Interviewer: The target is a 4Fe-4S ferredoxin-type domain-containing protein from Candidatus Lokiarchaeota.

Target sequence: MNNKEGTFFSPKMKIVEVCHKCRACVYACPVKAIKWGVGEIIVDRFKCAQYVLKKGECFNCVAECHQGAIALEEYELKDGKIKKK

Starting nanobody, numbered sequentially along the chain: QVQLVESGGGSVQAGGSLRLSCAASGSISNINIRAWFRQAPGKGREGVAVIAPRAYYADAVKGRFTISQDNAKNTLYLQMNSLKPEDTAMYYCAAARRYSREWRKLRPETFNYWGQGTQVTVSS

Computed backbone of the complex, before any changes:
């Protein structure tokens, strides 16, 4: 397991009210870090971080959200813990 | 609707600095991409810088210009240092709701909302 650390951008549903619940963001994720929860997305930020820190950046999920309900926010993975910056 | 209003333009001598501001109002909660464009006399509109959420710059301005934003004030900024006469242009603020895989190419057709522009004139 290649555990890169540092800052990364990860999706968060900002505006539930504009979400059409299409699940395009779930299907767009290359590492299946996004699941559909109760009325909004649930993000496994560790899976997301490992992909983004390895690849440099990722926009797959937010690019498929035509309503703009999901935006990228900055997080930090340090000492095995993830904190929103 | 979304309204974008630029300010901070003006005249300055080469080597000088200016800071542009772009205040956003209206239905802005799902604006995800913010950018600056410029248009020099006799030329097409070209991209200068974009935040999404990392900053990317046109080669001509790298190291001299800094894009930033203050989410609390819904305001986008462009700090322009070491200005050159070729930076003379009308500067436009732009915004988009949807992320685009083409946003780093600074294509104007990917932006939904535009300001009226603020003139920047750099004399030698």
């Amino acid at each position: 397991m290649n555990n890169k650390e540092g800052t990364f951008f990860s999706p968060k549903m900002k505006i539930v009210e504009v979400c059409h619940k299409c699940r395009a963001c779930v299907y767009a994720c290359p590492v299946k870090a996004i699941k559909w929860g109760v009325g909004e997305i649930i993000v496994d930020r560790f899976k997301c971080a490992q992909y983004v820190l390895k690849k440099g950046e990722c926009f797959n999920c937010v690019a498929e959200c035509h309503q703009g309900a999901i935006a990228l926010e900055e997080y930090e993975l340090k000492d095995g813990k993830i904190k929103k910056k | 609707q979304v309204q974008l209003v630029e300010s901070g333009g003006g005249s300055v001598q080469a080597g000088g600095s200016l800071r542009l501001s772009c205040a956003a109002s209206g239905s802005i909660s799902n604006i995800n991409i913010r950018a600056w464009f410029r248009q020099a006399p006799g030329k097409g509109r070209e991209g200068v810088a974009v935040i999404a959420p990392r900053a990317y710059y046109a080669d001509a301005v790298k190291g001299r210009f800094t894009i930033s934003q203050d989410n609390a004030k819904n305001t986008l900024y462009l700090q322009m240092n070491s200005l050159k006469p070729e930076d003379t242009a009308m500067y436009y603020c732009a915004a988009a709701r949807r992320y685009s895989r083409e946003w780093r190419k600074l294509r104007p057709e990917t932006f939904n909302y535009w300001g009226q522009g603020t003139q920047v004139t750099v004399s030698s």

Designer: Every structure and binding effect here is a computer prediction, not a measurement.

Interviewer: Is the binder replacement R34M favourable or unfavourable for binding?

Designer: Favourable, in the prediction, so it becomes the current lead. The starting design has no reliable placement on the target, and M34, in CDR1, makes no consistent contact, so any benefit is presumably indirect.

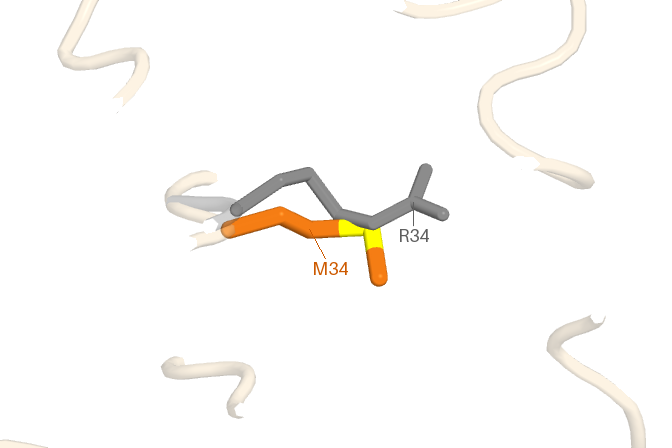
R34M, with no target residue near enough to draw; close-ups show the old side chain in gray, the new in orange and target residues in blue. These views use one predicted model apiece and draw its polar contacts as dashes; the text follows the consensus of the predictions, so the two can differ.

Interviewer: Is W103F, in CDR3, a gain-of-affinity replacement?

Designer: No, predicted affinity falls. The tryptophan rests against the target's F59, and with phenylalanine the binder's placement becomes uncertain. An aromatic ring alone is apparently not enough here, and the current lead keeps W103.

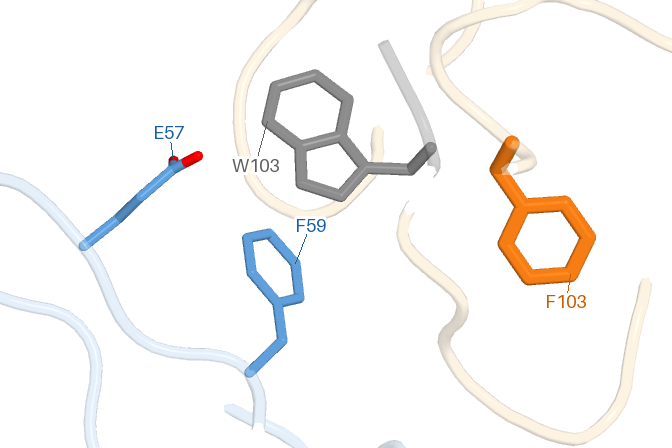
W103F beside target residues E57 and F59.

Interviewer: Does W103P make the binder stickier?

Designer: Yes, much stickier in the model, and it joins M34 in the current lead. Proline still lies against the target's F59, although the binder's S29, P53 and R98 lose contacts with target I15, F59 and H66, respectively. The contacts don't explain so large a gain. Proline restricts the backbone, so it may hold CDR3 in a shape that suits the target.

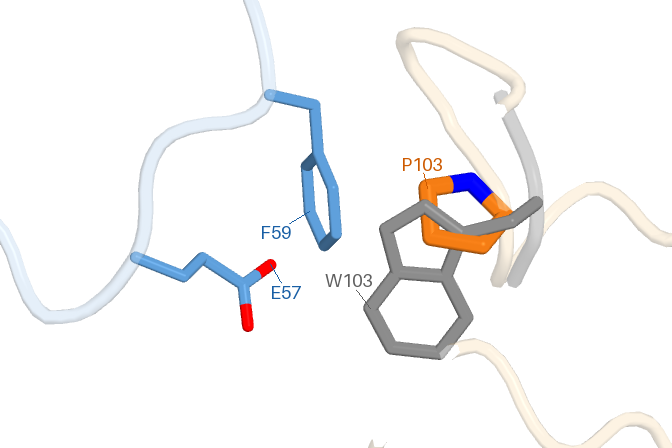
W103P beside target residues E57 and F59.

Interviewer: How would you tag N32T, in CDR1: better, worse or tie?

Designer: Worse, by a wide predicted margin. The asparagine hydrogen-bonds to the backbone of target G68, while the threonine variant finds no dependable position. Threonine is polar too, but shorter and branched, so it probably cannot reproduce that bond.

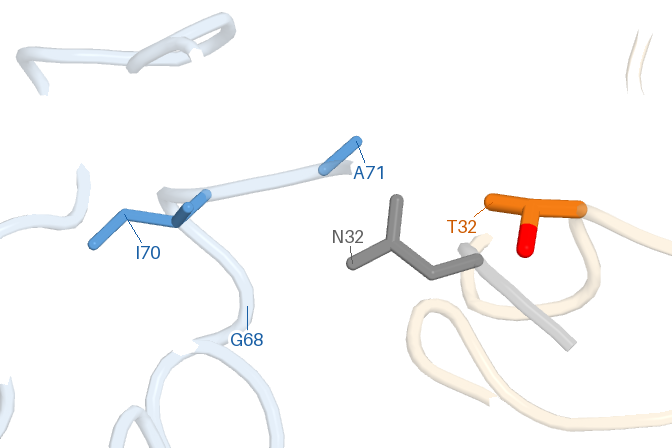
N32T near target residues G68, I70 and A71.

Interviewer: Is P103K deleterious to binding?

Designer: Yes, it is predicted to be severely deleterious. Proline's contact with target F59 gives way to an uncertain complex. A positive charge might seem suited to the target's nearby E57, but flexible lysine plausibly sacrifices the backbone restraint that proline provides.

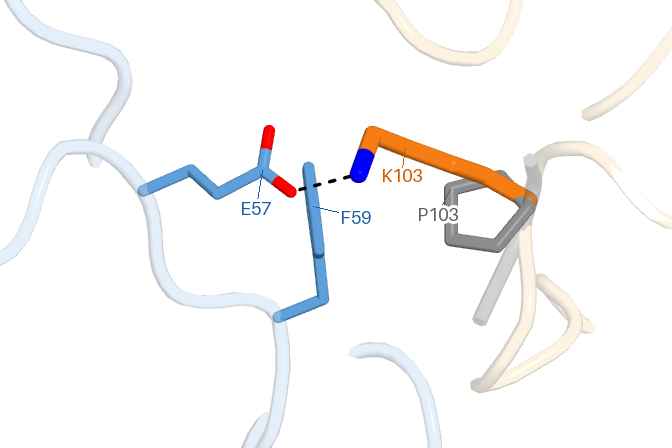
P103K beside target residues E57 and F59.

Interviewer: If N32L were the only difference from the current lead, would binding remain the same?

Designer: No, it is expected to drop sharply, and the binder no longer docks convincingly. Leucine is close to asparagine in size and shape, but its side chain cannot hydrogen-bond to the backbone of target G68. That suggests the amide itself matters.

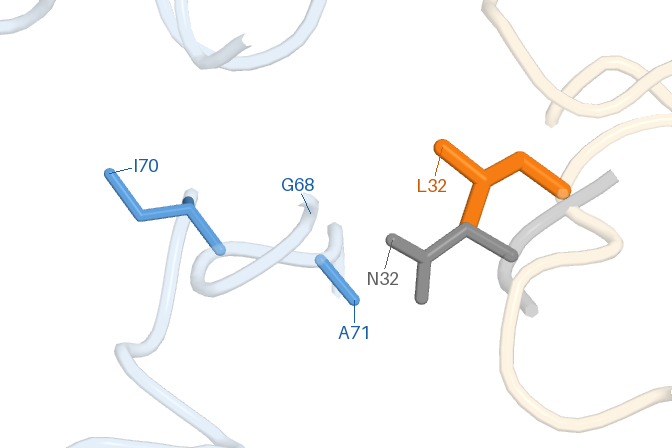
N32L near target residues G68, I70 and A71.

Interviewer: In CDR3, is R104I favourable or unfavourable?

Designer: Strongly unfavourable, as modelled. The arginine forms a salt bridge with E57, in a target loop. Isoleucine has neither the charge nor the reach for that pairing, which may be why the variant has no trustworthy placement.

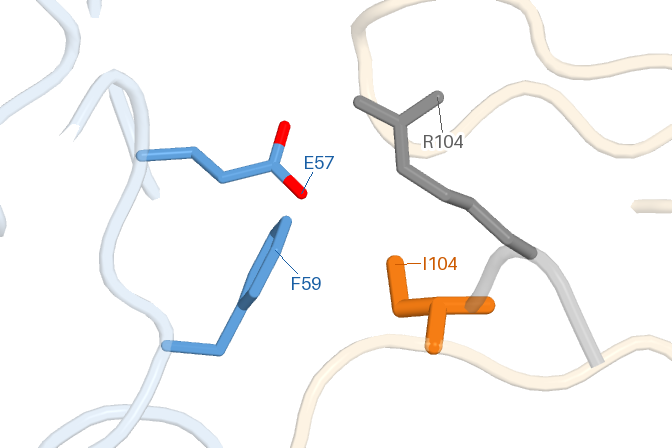
R104I, laid onto the earlier design's pose, with target residues E57 and F59.

Interviewer: Does Y99L, also in CDR3, bring a gain in affinity?

Designer: No, computed affinity falls a long way. Tyrosine nestles against the target's helical V62 and strand residues A71 and L72, and hydrogen-bonds to the L72 backbone. Leucine touches V62 and F59 but leaves the strand behind. The binder's R97 also loses its bond to target H66, and R98 shifts its packing from target A63 to C65. Tyrosine seems to suit a hydrophobic patch with a polar backbone at its edge.

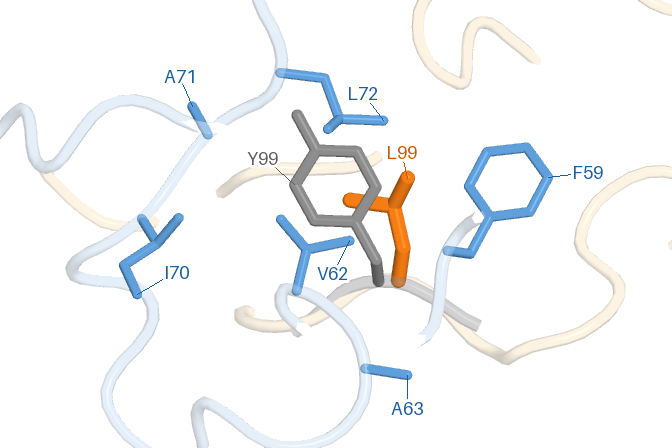
Y99L among target residues F59, V62, A63, I70, A71 and L72.

Interviewer: Does R97K, in the same loop, make it stickier?

Designer: No, it is predicted to be about equally sticky, so R97 stays. Arginine hydrogen-bonds to the backbone of target H66 and leans on Q67, whereas lysine only grazes those residues and G68. The binder's R98 gains a hydrogen bond to H66, which may compensate.

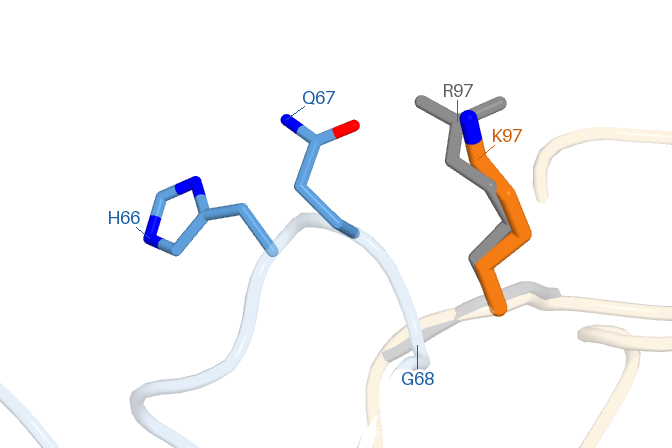
R97K beside target residues H66, Q67 and G68.

Interviewer: Better, worse or tie for Y99M?

Designer: Much worse, by prediction. Like leucine, methionine contacts target F59 and V62 but gives up A71 and L72, and the binder's R97 again loses its backbone bond to H66. New hydrogen bonds from binder N32 to the target's I70 backbone and from R98 to H66 don't rescue it. Hydrophobicity alone appears insufficient without tyrosine's ring and hydroxyl.

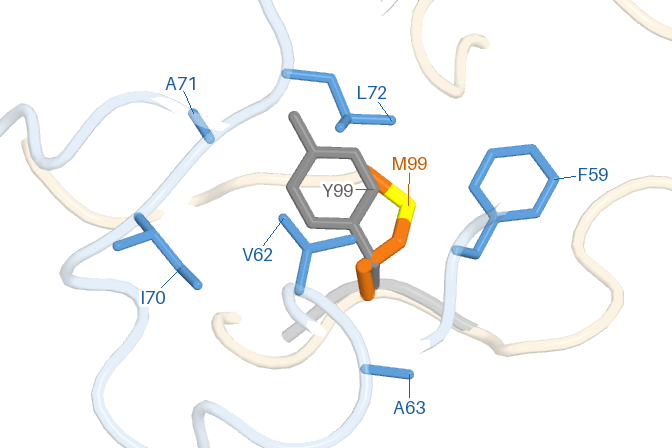
Y99M among target residues F59, V62, A63, I70, A71 and L72.

Interviewer: Is I33V, in CDR1, deleterious?

Designer: No, it is predicted to be advantageous, and the current lead now carries V33, M34 and P103. Neither isoleucine nor valine holds a lasting contact with the target, but the binder's R98 gains a hydrogen bond to target H66. The smaller side chain may let the loops settle differently, though that bond also appears in variants that don't improve.

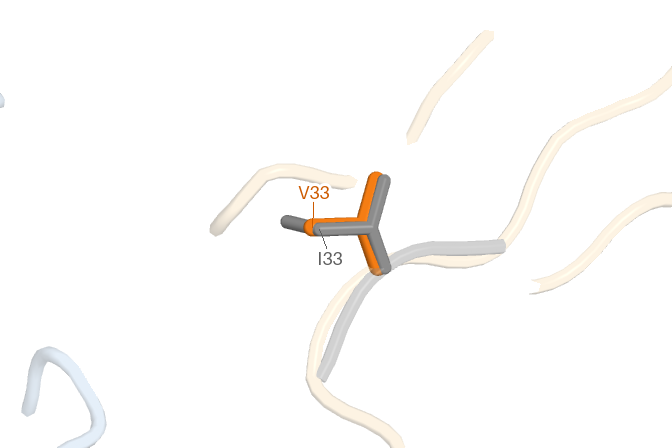
I33V, with no target residue close enough to be drawn.

Interviewer: With M34R as the only change to the current lead, would binding stay the same?

Designer: Yes, about the same in the model, and M34 is retained. Neither residue engages the target consistently. This step reverses the first, so methionine's early advantage seems to depend on context and is no longer evident alongside V33 and P103.

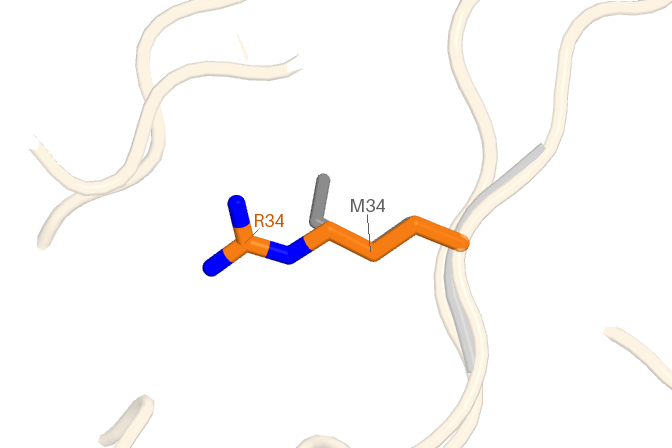
M34R, shown without target residues because none lies close enough.

Interviewer: Is N32G favourable or unfavourable?

Designer: Very unfavourable, according to the prediction. In the current lead, asparagine hydrogen-bonds to target K14 as well as the G68 backbone. Glycine has no side chain for either bond, and the binder's position becomes doubtful. Together with threonine and leucine, this points to a specific need for the amide.

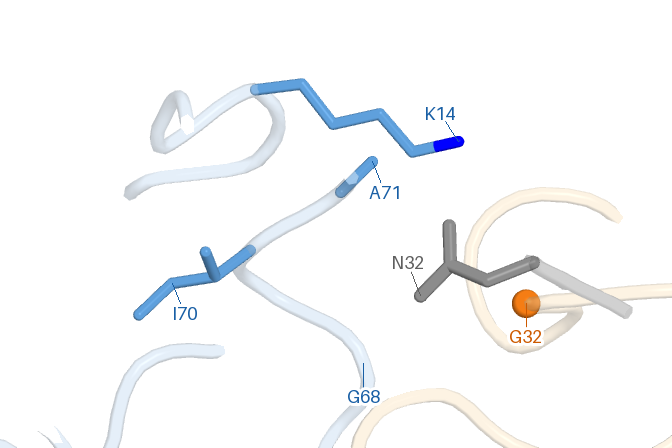
N32G, laid onto the earlier design's pose, with target residues K14, G68, I70 and A71.

Interviewer: Is R101N, in CDR3, a gain-of-affinity replacement?

Designer: No, it reduces predicted affinity. Arginine lies along the target's helix, hydrogen-bonding to N60, resting on A63 and E64, and forming a salt bridge with E64. Asparagine just brushes F59, N60 and A63, and the salt bridge between binder R54 and target E57 also goes. Both length and positive charge probably count here.

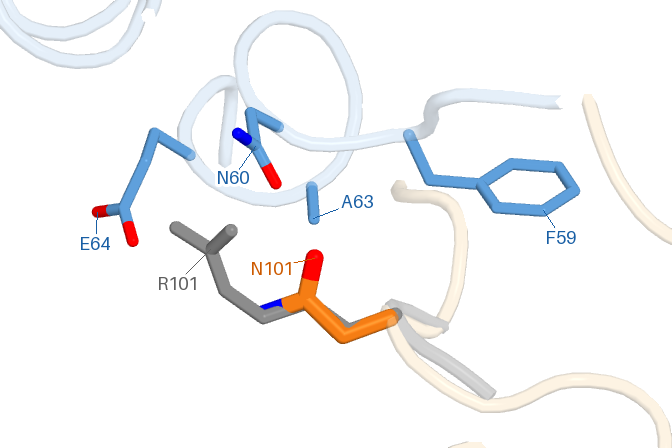
R101N beside target residues F59, N60, A63 and E64.

Interviewer: Does P53Y, in CDR2, make the binder stickier?

Designer: No, less sticky as computed. Proline sits against the target's strand residues F9 and L72. Tyrosine keeps both and adds contact with F59 and a hydrogen bond to E57, but the binder's R54 loses touch with F9 and R98 loses its hydrogen bond to H66. The larger ring may displace its neighbours, or the loop may miss proline's stiffness.

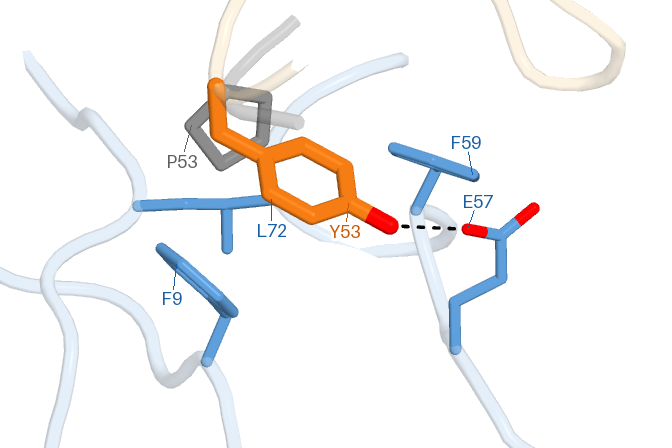
P53Y among target residues F9, E57, F59 and L72.

Interviewer: Which tag fits P53W: better, worse or tie?

Designer: Worse, and the predicted loss is large. Tryptophan also reaches target F59 while keeping proline's partners F9 and L72, and the binder's R54 again comes away from F9. It is bulkier than tyrosine and lacks the bond to E57, which fits the idea that this spot prefers a compact residue.

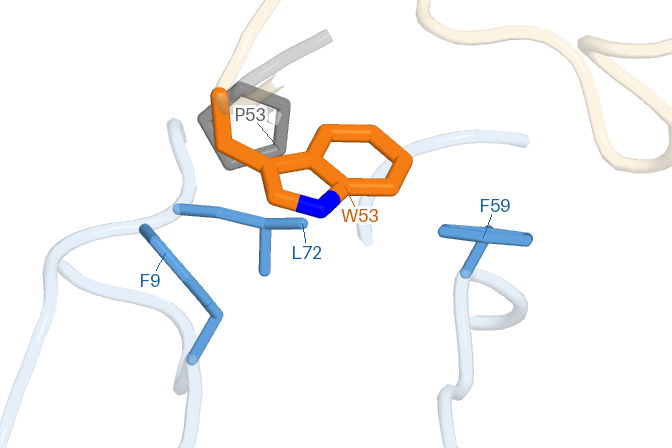
P53W among target residues F9, F59 and L72.

Interviewer: Is R98Y, in CDR3, deleterious?

Designer: Yes, heavily so in the prediction. Arginine hydrogen-bonds to the backbone of target A63 and to H66, and also lies against that histidine. With tyrosine, no clear binding arrangement emerges. A rigid ring with a lone hydroxyl probably cannot link those partners as arginine's long, flexible side chain does.

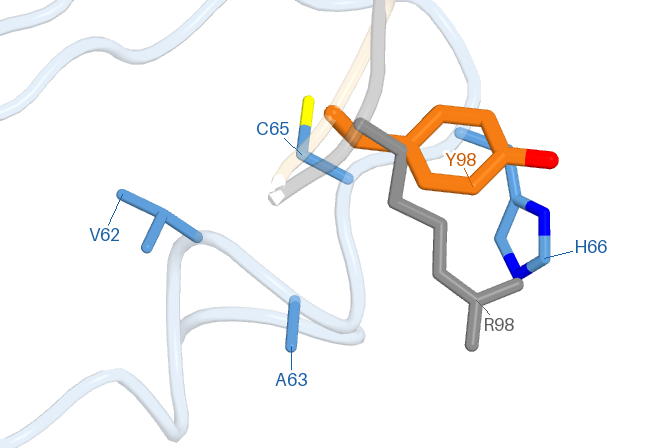
R98Y, laid onto the earlier design's pose, with target residues V62, A63, C65 and H66.

Interviewer: If R97Y were the only difference, would binding remain the same?

Designer: Yes, it is expected to stay about level, so the current lead is unchanged. Tyrosine keeps the contact with target Q67 but drops the backbone bond to H66. Binder N32, R54 and R98 also lose polar links to target K14, E57 and H66, respectively. The contacts don't explain the tie, but as with lysine, position 97 looks tolerant.

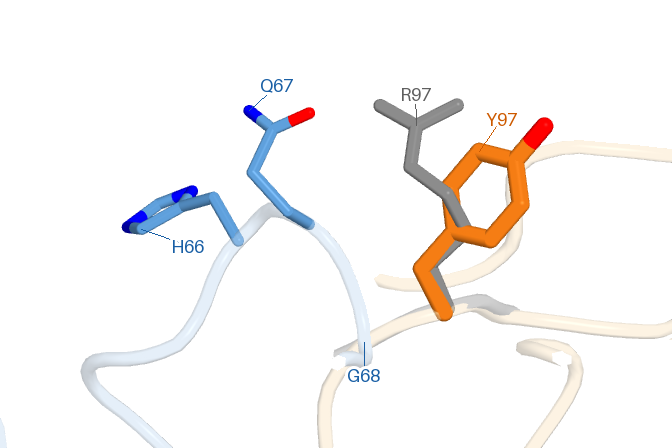
R97Y beside target residues H66, Q67 and G68.

Interviewer: Is P103I favourable or unfavourable?

Designer: Markedly unfavourable, as predicted. Proline's contact with target F59 is lost, and isoleucine finds no regular partner. The interface rearranges: binder I31, P53 and R97 pick up target K14, F59 and I15, respectively, while binder N30 loses Q67 and G68, and R97 loses its bond to H66. Again, proline's backbone restraint may matter more than hydrophobic bulk.

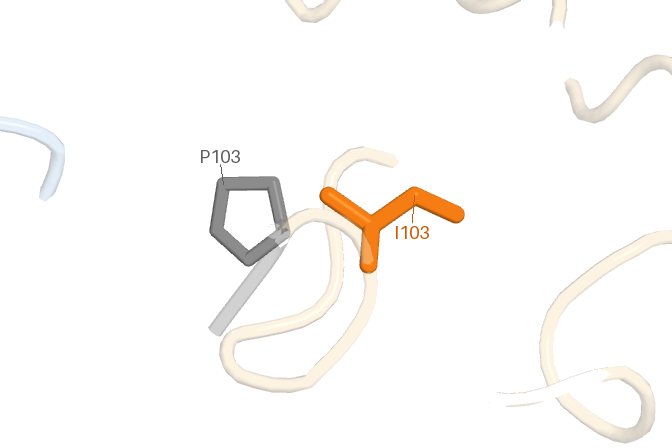
P103I, with the old binder laid onto the new pose and no target residue near enough to draw.

Interviewer: Which design comes out best overall?

Designer: The one carrying I33V, R34M and W103P. It is predicted to bind far better than the start, with a confidently modelled interface.

Final sequence: QVQLVESGGGSVQAGGSLRLSCAASGSISNINVMAWFRQAPGKGREGVAVIAPRAYYADAVKGRFTISQDNAKNTLYLQMNSLKPEDTAMYYCAAARRYSREPRKLRPETFNYWGQGTQVTVSS

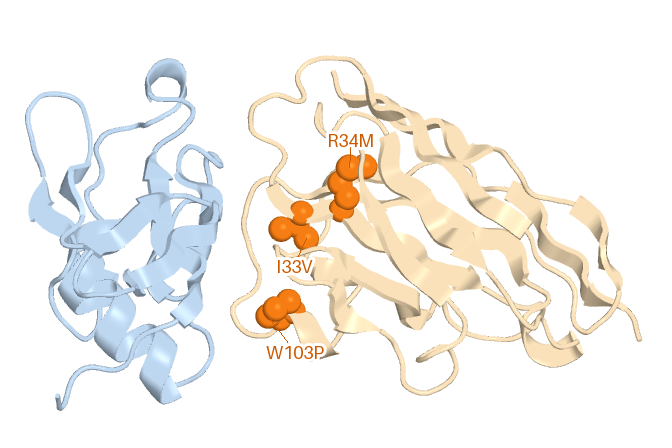
The whole final complex, with the target in pale blue, the binder in pale orange and side chains that differ from the start as orange spheres.

Interviewer: What does this target want from a binder?

Designer: The predictions favor an interface built largely on CDR3. Tyrosine at binder position 99 covers the target's V62, A71 and L72 and bonds to the strand backbone. Long, positive arginines at 101 and 104 pair with target E64 and E57, while the arginine at 98 links A63 and H66. Proline at 103, against target F59, brings the largest predicted improvement.

In CDR1, they favor asparagine at 32 for hydrogen bonds to target K14 and G68, and valine over isoleucine at 33. In CDR2, compact proline at 53 suits target F9 and L72. The binder's S29, N30, R54 and Y56 also make polar contacts in the model, but no step tests them. Positions 34 and 97 tolerate the alternatives tried once P103 is present.

They argue against large aromatics at 53, purely hydrophobic substitutes at 99, and giving up N32, P103 or the arginines at 98, 101 and 104. Extra contacts at one position can come with weaker predicted binding, so each replacement is best judged across the whole interface.